# Reading a Thioredoxin Surface, One Side Chain at a Time

The surface we look at today is a patch of loops beside two short helical stretches, with an exposed tryptophan at one end and a run of acidic residues at the other. It belongs to a thioredoxin domain-containing protein from Comamonadaceae, and the chain shown may be only one domain of it.

Target sequence: MANASAIEPTVRVVCLCASWCGVCRDFVSQYQETMRATPSVVFDWYDIEDDVERLGDVDVESFPCILIGVQGEPVFFGPITPNRGSLELLIQRAPNMTPLPQSQVDRDRLETILRIK

Covering that patch is a minibinder of 92 residues, which lays two helices across it.

Starting binder sequence: PSFQRRAYLLFKEVRRRGSPPLRAFLKALLKRASESPAVERVVARLYELYRRSPDAFLRALEGLERAVEARGGRVSPEEIEALGARYVALAQ

Here is the predicted structure of the unmutated complex.
């Protein structure tokens, strides 16, 4: 039986990558290790080409690109150093981050991505 | 712009206007470019053409795709570079 503790997680992490990004391919194991170490966080991984219908037209400067939502609000969107330590540090900081401003390019798109089941 | 940014912008253009075979070709080309400076230079040339004329970019990419396909799909990075330069020039 689901209870109140089973409501939507407060932190969701989405990684956007592409098949032509070697750094992304090397990052997969680090991402999986981070996921195993933080079971309270929801993790997703999307390929910008294979998952384009679900992602829509999102503007990405470089890969891997991380989107973090806290209670459905985007608080971070951008590239990271692709290792477990950098990702863990970002996750630890996320609850204290200010949501991205309403003027953030593609903010509505980022909110939609955070709602993908 | 960085290689990844150029790659992403070209992908978006081909997603909008390219055929499924052309999308598959660009995906493979970008993957090779991530591993080869010669192919990366082709992507850079295609990007510069795209900036000036998206239509010319699509023509060049289509020509390159057909040329690679005619060679059985297995062409060296240096051959890709030479073909890329040729088809960029022809599309202008």
């Amino acid at each position: 039986m689901a209870n109140a503790s089973a409501i939507e997680p407060t932190v969701r992490v989405v990684c956007l990558c592409a098949s032509w990004c070697g750094v992304c391919r090397d990052f997969v194991s680090q991402y999986q290790e981070t996921m195993r170490a933080t079971p309270s966080v929801v993790f997703d991984w999307y390929d910008i080409e294979d998952d384009v219908e679900r992602l829509g037209d999102v503007d990405v400067e470089s890969f891997p690109c991380i989107l973090i939502g806290v209670q459905g609000e985007p608080v971070f969107f951008g590239p990271i150093t692709p290792n477990r330590g950098s990702l863990e540090l970002l996750i630890q900081r996320a609850p204290n981050m200010t949501p991205l401003p309403q003027s953030q390019v593609d903010r509505d798109r980022l909110e939609t991505i955070l709602r993908i089941k | 712009p960085s290689f990844q940014r150029r790659a992403y912008l070209l992908f978006k253009e081909v997603r909008r206007r390219g055929s499924p075979p052309l999308r598959a070709f660009l995906k493979a080309l970008l993957k090779r470019a991530s591993e080869s400076p010669a192919v990366e230079r082709v992507v850079a040339r295609l990007y510069e053409l795209y900036r000036r004329s998206p239509d010319a970019f699509l023509r060049a990419l289509e020509g390159l795709e057909r040329a690679v396909e005619a060679r059985g799909g297995r062409v060296s990075p240096e051959e890709i570079e030479a073909l890329g330069a040729r088809y960029v020039a022809l599309a202008q």

On the target, Trp20 and Cys21 sit in a loop, within the tryptophan-cysteine motif typical of thioredoxin active sites. A second loop region runs from Gly56 to Phe63 and carries Asp59 and Glu61. Between them lie Asp47, Ile48, Glu49 and Asp50, then Val52 and Glu53 on a helix. The binder's helix 1 follows the second loop, and its helix 2 leans over Trp20.

Everything here is computed, structures and outcomes alike: we hear how binding is predicted to shift, and nobody has measured it. Each round makes one change to the best design so far, which I call the reference.

## Helix 1 along the target's loops

Round 1 puts phenylalanine in place of Gln4, near the start of the binder's helix 1. The glutamine side chain hydrogen-bonds to the backbone of the target's Phe63 and rests against that residue. The change is predicted to weaken binding by a wide margin, so the reference stays. The model no longer settles on a clear placement for the new side chain. A likely reason is polarity: phenylalanine's side chain cannot replace the lost hydrogen bond.

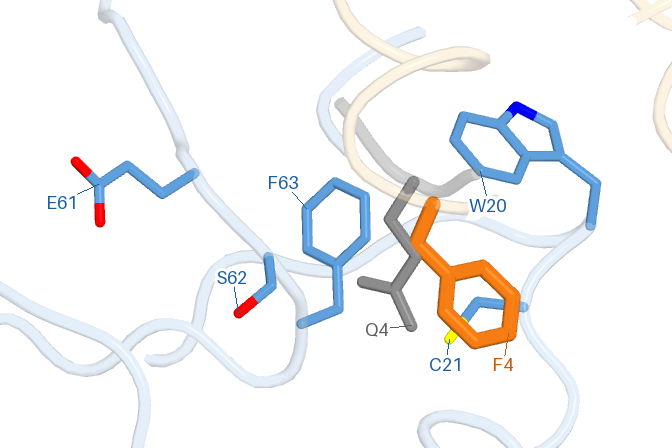
Phenylalanine in place of the binder's Gln4, with the old side chain gray, the new one orange, and the target's Trp20, Cys21, Glu61, Ser62 and Phe63 blue. These views use one predicted model apiece and draw its polar contacts as dashes; the discussion ignores those that don't recur across predictions.

Round 2 moves one helical turn along, with valine in place of Ala7. This small alanine lies against the target's Trp20. Valine is expected to hurt binding, and the reference is kept. Again the modelled contact is not confidently placed. Valine is bulkier than alanine, so perhaps there is little spare room beside the tryptophan.

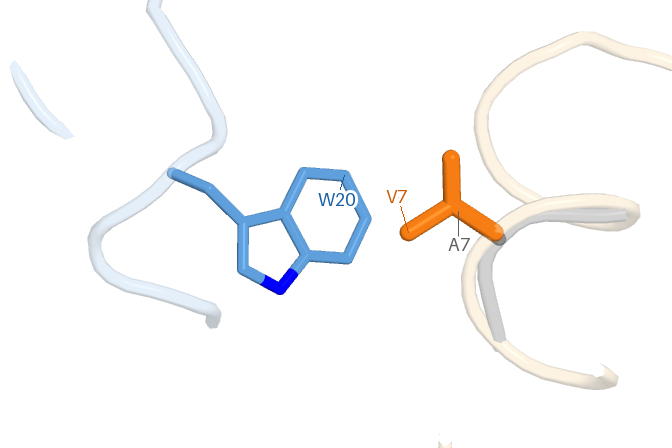
Valine in place of the binder's Ala7, beside the target's Trp20.

Round 3 stays at the same position and tries glycine in place of Ala7, again facing Trp20. This one is predicted to strengthen binding, and it becomes the reference. Glycine itself hardly meets Trp20, but its neighbors do more: Phe3 now packs against Trp20, Gln4 against Cys21, and Phe11 against Val52. Taken with the valine result, this suggests that a small residue here lets the helix sit better.

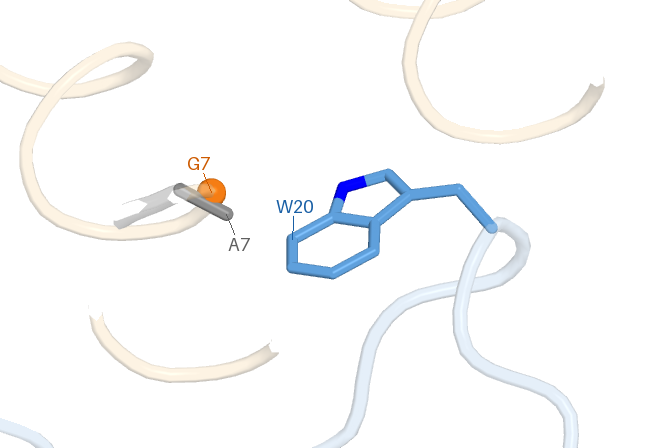
Glycine in place of the binder's Ala7, beside the target's Trp20.

Round 4 places lysine in place of Tyr8, in the middle of the helix 1 contact. The tyrosine packs against the target's Ile48, Val58, Asp59 and Val60, and its side chain hydrogen-bonds to the backbone of Val58. Lysine is predicted to weaken binding greatly, and the reference holds. No dependable contact remains at this position in the model. Lysine has no aromatic ring to cover this largely nonpolar group, which probably matters.

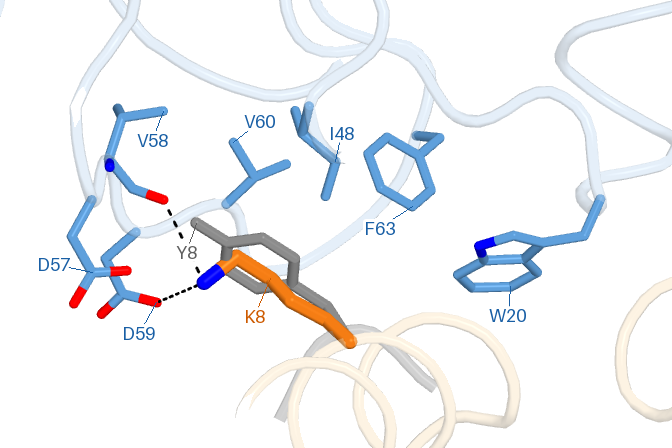
Lysine in place of the binder's Tyr8, near the target's Trp20, Ile48, Asp57, Val58, Asp59, Val60 and Phe63.

Round 5 introduces proline in place of Arg5. The arginine forms salt bridges with the target's Asp59 and Glu61, hydrogen-bonds to the backbone of Val60, and packs against Glu61. With proline, binding is expected to suffer badly, so we return to the reference. The model gives no trustworthy position for the new residue. Proline is uncharged, and the loss of both salt bridges is a reasonable explanation.

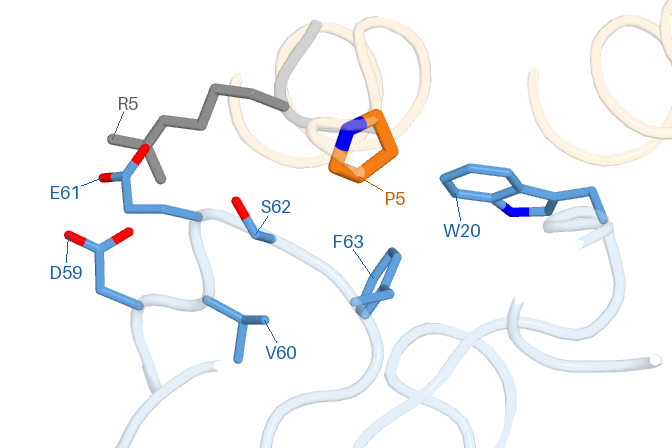
Proline in place of the binder's Arg5, near the target's Trp20, Asp59, Val60, Glu61, Ser62 and Phe63.

## Helix 2 over Trp20, helix 1 beside Asp59 and Glu61

Round 6 crosses to helix 2, with tyrosine in place of Lys31. The lysine lies against the target's Trp20. Tyrosine is predicted to strengthen binding, and the reference now carries it. The new ring packs against Ser19, Trp20 and Arg25, while the binder's Ser34 gains a hydrogen bond to Arg25. A flat aromatic side chain plausibly suits a surface built around a tryptophan.

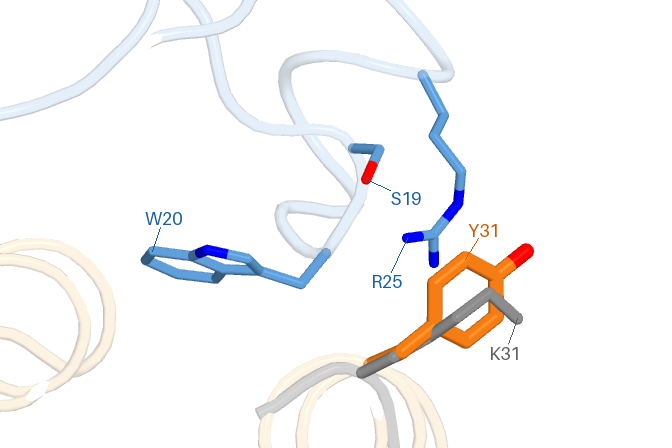
Tyrosine in place of the binder's Lys31, near the target's Ser19, Trp20 and Arg25.

Round 7 tests asparagine in place of Tyr31, the ring that touches Ser19, Trp20 and Arg25. Binding is expected to weaken, and the reference does not move. Asparagine does make hydrogen bonds, to Ser19 and to the backbone of Trp20, and it still packs against Trp20. But the contact with Arg25 goes, as do Ser34's hydrogen bonds to Arg25 and to the backbone of Trp20. The new polar contacts apparently don't make up for the missing ring.

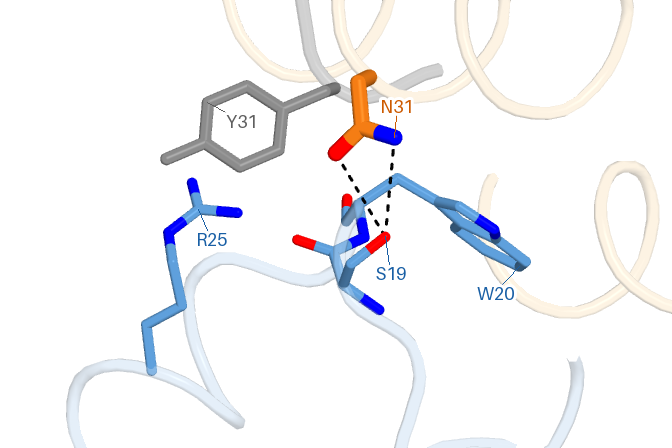
Asparagine in place of the binder's Tyr31, near the target's Ser19, Trp20 and Arg25.

Round 8 returns to helix 1, with serine in place of Arg5, the residue bridging Asp59 and Glu61. The predicted loss of binding is large, and the reference stands. Serine keeps one hydrogen bond, to the backbone of Glu61, but both salt bridges vanish. Short and uncharged, it likely cannot answer the two acids.

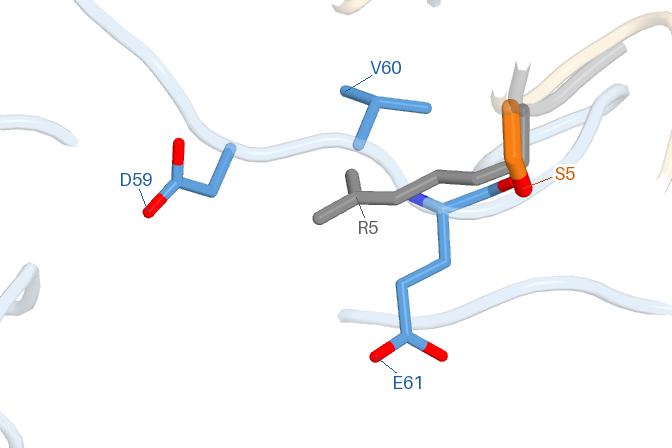
Serine in place of the binder's Arg5, near the target's Asp59, Val60 and Glu61.

Round 9 brings glutamate in place of Tyr31, so a negative charge replaces the ring over Ser19, Trp20 and Arg25. It is predicted to weaken binding severely, and it is not carried forward. Glutamate still packs against Trp20, yet the model shows no salt bridge to Arg25, and Ser34 again loses its hydrogen bonds. Losing the aromatic ring is the simplest inference.

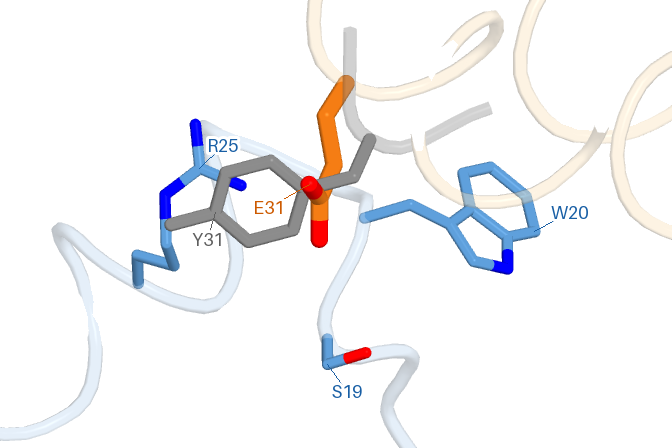
Glutamate in place of the binder's Tyr31, near the target's Ser19, Trp20 and Arg25.

Round 10 offers histidine in place of Arg5, at the same pair of acids. Histidine is expected to hurt binding a great deal, so the reference remains. It packs against Glu61, and the neighboring Gln4 picks up a hydrogen bond to Ser62, but the salt bridges are absent and Tyr8 lets go of Asp59. Histidine is often uncharged near neutral pH, which may make it a poor stand-in for arginine.

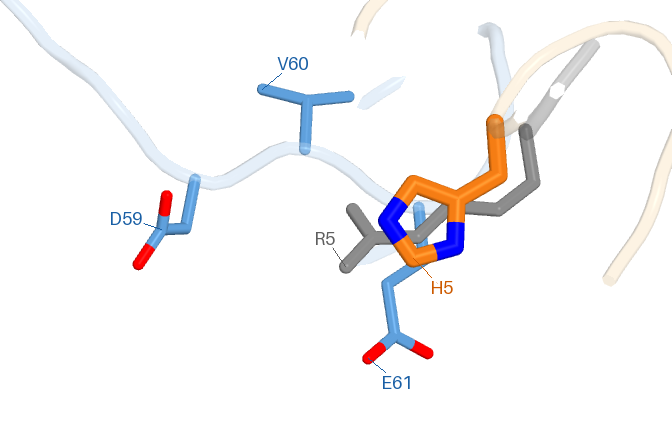
Histidine in place of the binder's Arg5, near the target's Asp59, Val60 and Glu61.

## From the binder's N-terminus to Val52

Round 11 looks just ahead of helix 1, at tryptophan in place of Ser2. This loop serine only grazes the target's Glu61. The change is predicted to weaken binding strongly, and the reference is unchanged. Tryptophan finds no stable contact with the target. Since so little was there to lose, the contacts don't explain the size of the drop.

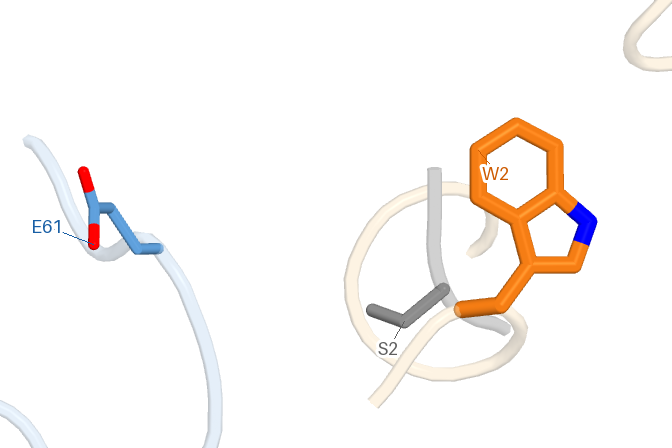
Tryptophan in place of the binder's Ser2, near the target's Glu61.

Round 12 goes further down helix 1, to histidine in place of Arg15, which packs against the target's Val52. Here binding is predicted to strengthen, and histidine joins the reference. It also packs against Val52, just as arginine did, so the listed contacts give no reason for the gain.

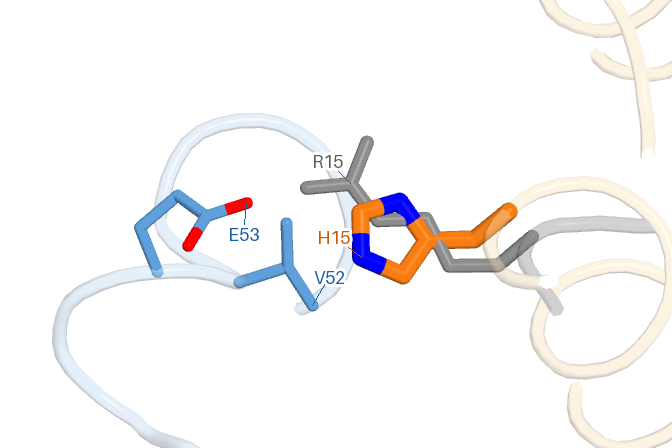
Histidine in place of the binder's Arg15, near the target's Val52 and Glu53.

Round 13 sets valine in place of Arg5, once more opposite Asp59 and Glu61. Binding is expected to drop sharply, and the reference keeps its arginine. Valine still packs against Glu61, but the salt bridges are gone, along with Tyr8's contact with Asp59 and Ser34's hydrogen bond to Arg25. A nonpolar side chain offers nothing to balance the acidic charge.

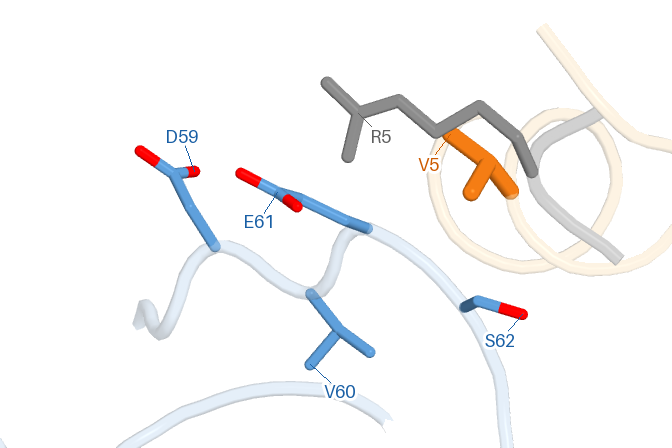
Valine in place of the binder's Arg5, near the target's Asp59, Val60, Glu61 and Ser62.

## The acidic stretch and its neighbors

Round 14 takes up helix 2 again, with arginine in place of Lys27. The lysine packs against the target's Glu49 and forms a salt bridge with Asp50. Arginine is predicted to strengthen binding, and it enters the reference. It now forms salt bridges with Asp47, Glu49 and Asp50, hydrogen-bonds to Ser19, and still packs against Glu49. These wider contacts may contribute to the gain.

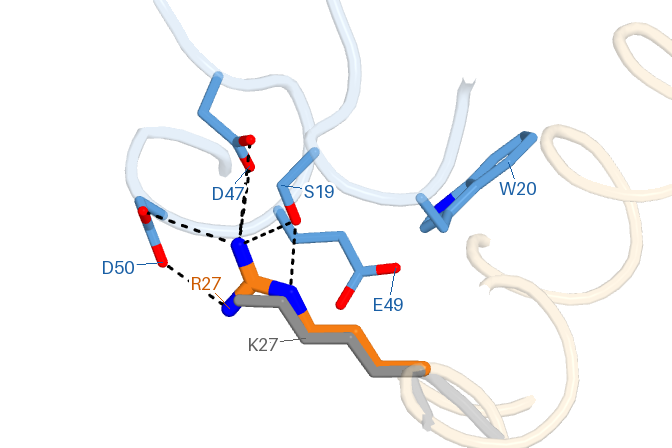
Arginine in place of the binder's Lys27, near the target's Ser19, Trp20, Asp47, Glu49 and Asp50.

Round 15 asks about phenylalanine in place of Tyr31, which removes only the hydroxyl from the ring over Ser19, Trp20 and Arg25. Predicted binding is essentially level, and the reference stays as it is. Phenylalanine keeps Trp20 and Arg25 but drops Ser19. The ring seems to matter more than the hydroxyl.

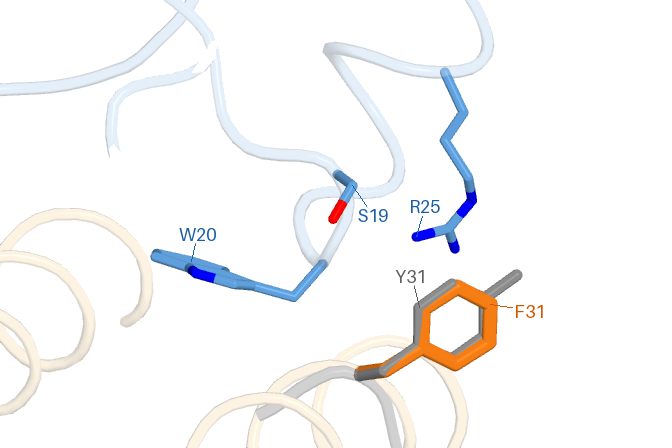
Phenylalanine in place of the binder's Tyr31, near the target's Ser19, Trp20 and Arg25.

Round 16 swaps in histidine in place of Arg27, the residue now reaching Asp47, Glu49, Asp50 and Ser19. The change is expected neither to help nor to hurt noticeably, so the reference is retained. The salt bridges disappear, but histidine packs against Trp20 and Glu49 and hydrogen-bonds to Glu49, while His15 gains a hydrogen bond to Glu53. These contacts may offset the loss, which cautions us against crediting the salt bridges alone.

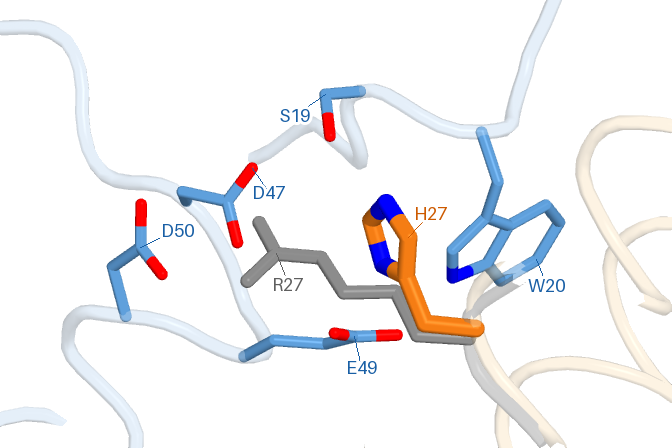
Histidine in place of the binder's Arg27, near the target's Ser19, Trp20, Asp47, Glu49 and Asp50.

Round 17 examines tryptophan in place of Phe11, which packs against the target's Ile48, Glu49 and Val52 from helix 1. Tryptophan is predicted to weaken binding, and phenylalanine stays in the reference. The same three residues are touched, so the contact list doesn't account for the loss. The larger ring system may simply fit less well.

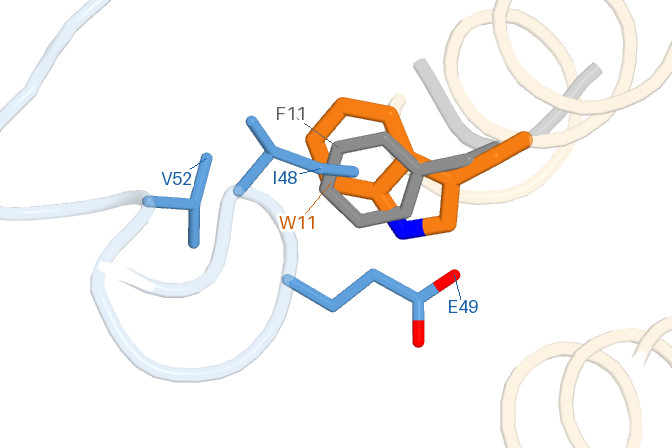
Tryptophan in place of the binder's Phe11, near the target's Ile48, Glu49 and Val52.

## The whole interface

The rounds end there, and the best design is the reference from round 14. It differs from the start by glycine at 7, histidine at 15, arginine at 27 and tyrosine at 31. Together these are predicted to strengthen binding by a large margin, and the modelled interface is a confident one.

Best binder sequence: PSFQRRGYLLFKEVHRRGSPPLRAFLRALLYRASESPAVERVVARLYELYRRSPDAFLRALEGLERAVEARGGRVSPEEIEALGARYVALAQ

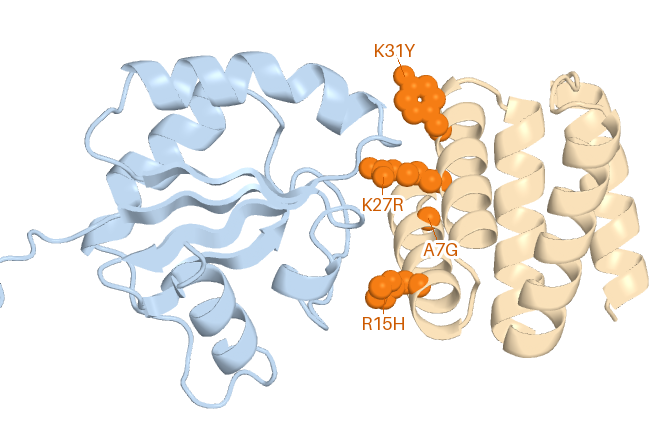
The whole complex, with the target pale blue, the binder pale orange, and the side chains that differ from the start shown as orange spheres.

## What this target wants from a binder

The predictions favor, above all, an arginine at binder position 5, facing the target's Asp59 and Glu61. Proline, serine, histidine and valine all fare far worse there, and none keeps the salt bridges.

Next comes an aromatic ring at position 31, over Trp20 and Arg25. Tyrosine and phenylalanine look equivalent, lysine and asparagine weaker, and glutamate much weaker. Opposite the same tryptophan, position 7 should stay small: glycine is favored over alanine, and alanine over valine.

Along helix 1, the predictions favor keeping glutamine at 4, tyrosine at 8 and phenylalanine at 11, though each was tested against a single alternative. Gln4 supplies a hydrogen bond to the backbone of Phe63, Tyr8 combines a ring with a hydrogen bond to the backbone of Val58, and Phe11 covers Ile48 and Val52.

Near Asp47, Glu49 and Asp50, position 27 does well with arginine or histidine, and both are predicted to beat lysine, histidine by way of its tie with arginine. At position 15, histidine is favored over arginine for reasons the contacts don't reveal.

What to avoid, on these predictions, is giving up the positive charge at position 5, adding bulk beside Trp20 at position 7, placing a negative charge at position 31, and putting a large tryptophan at position 2, where it finds nothing steady to hold.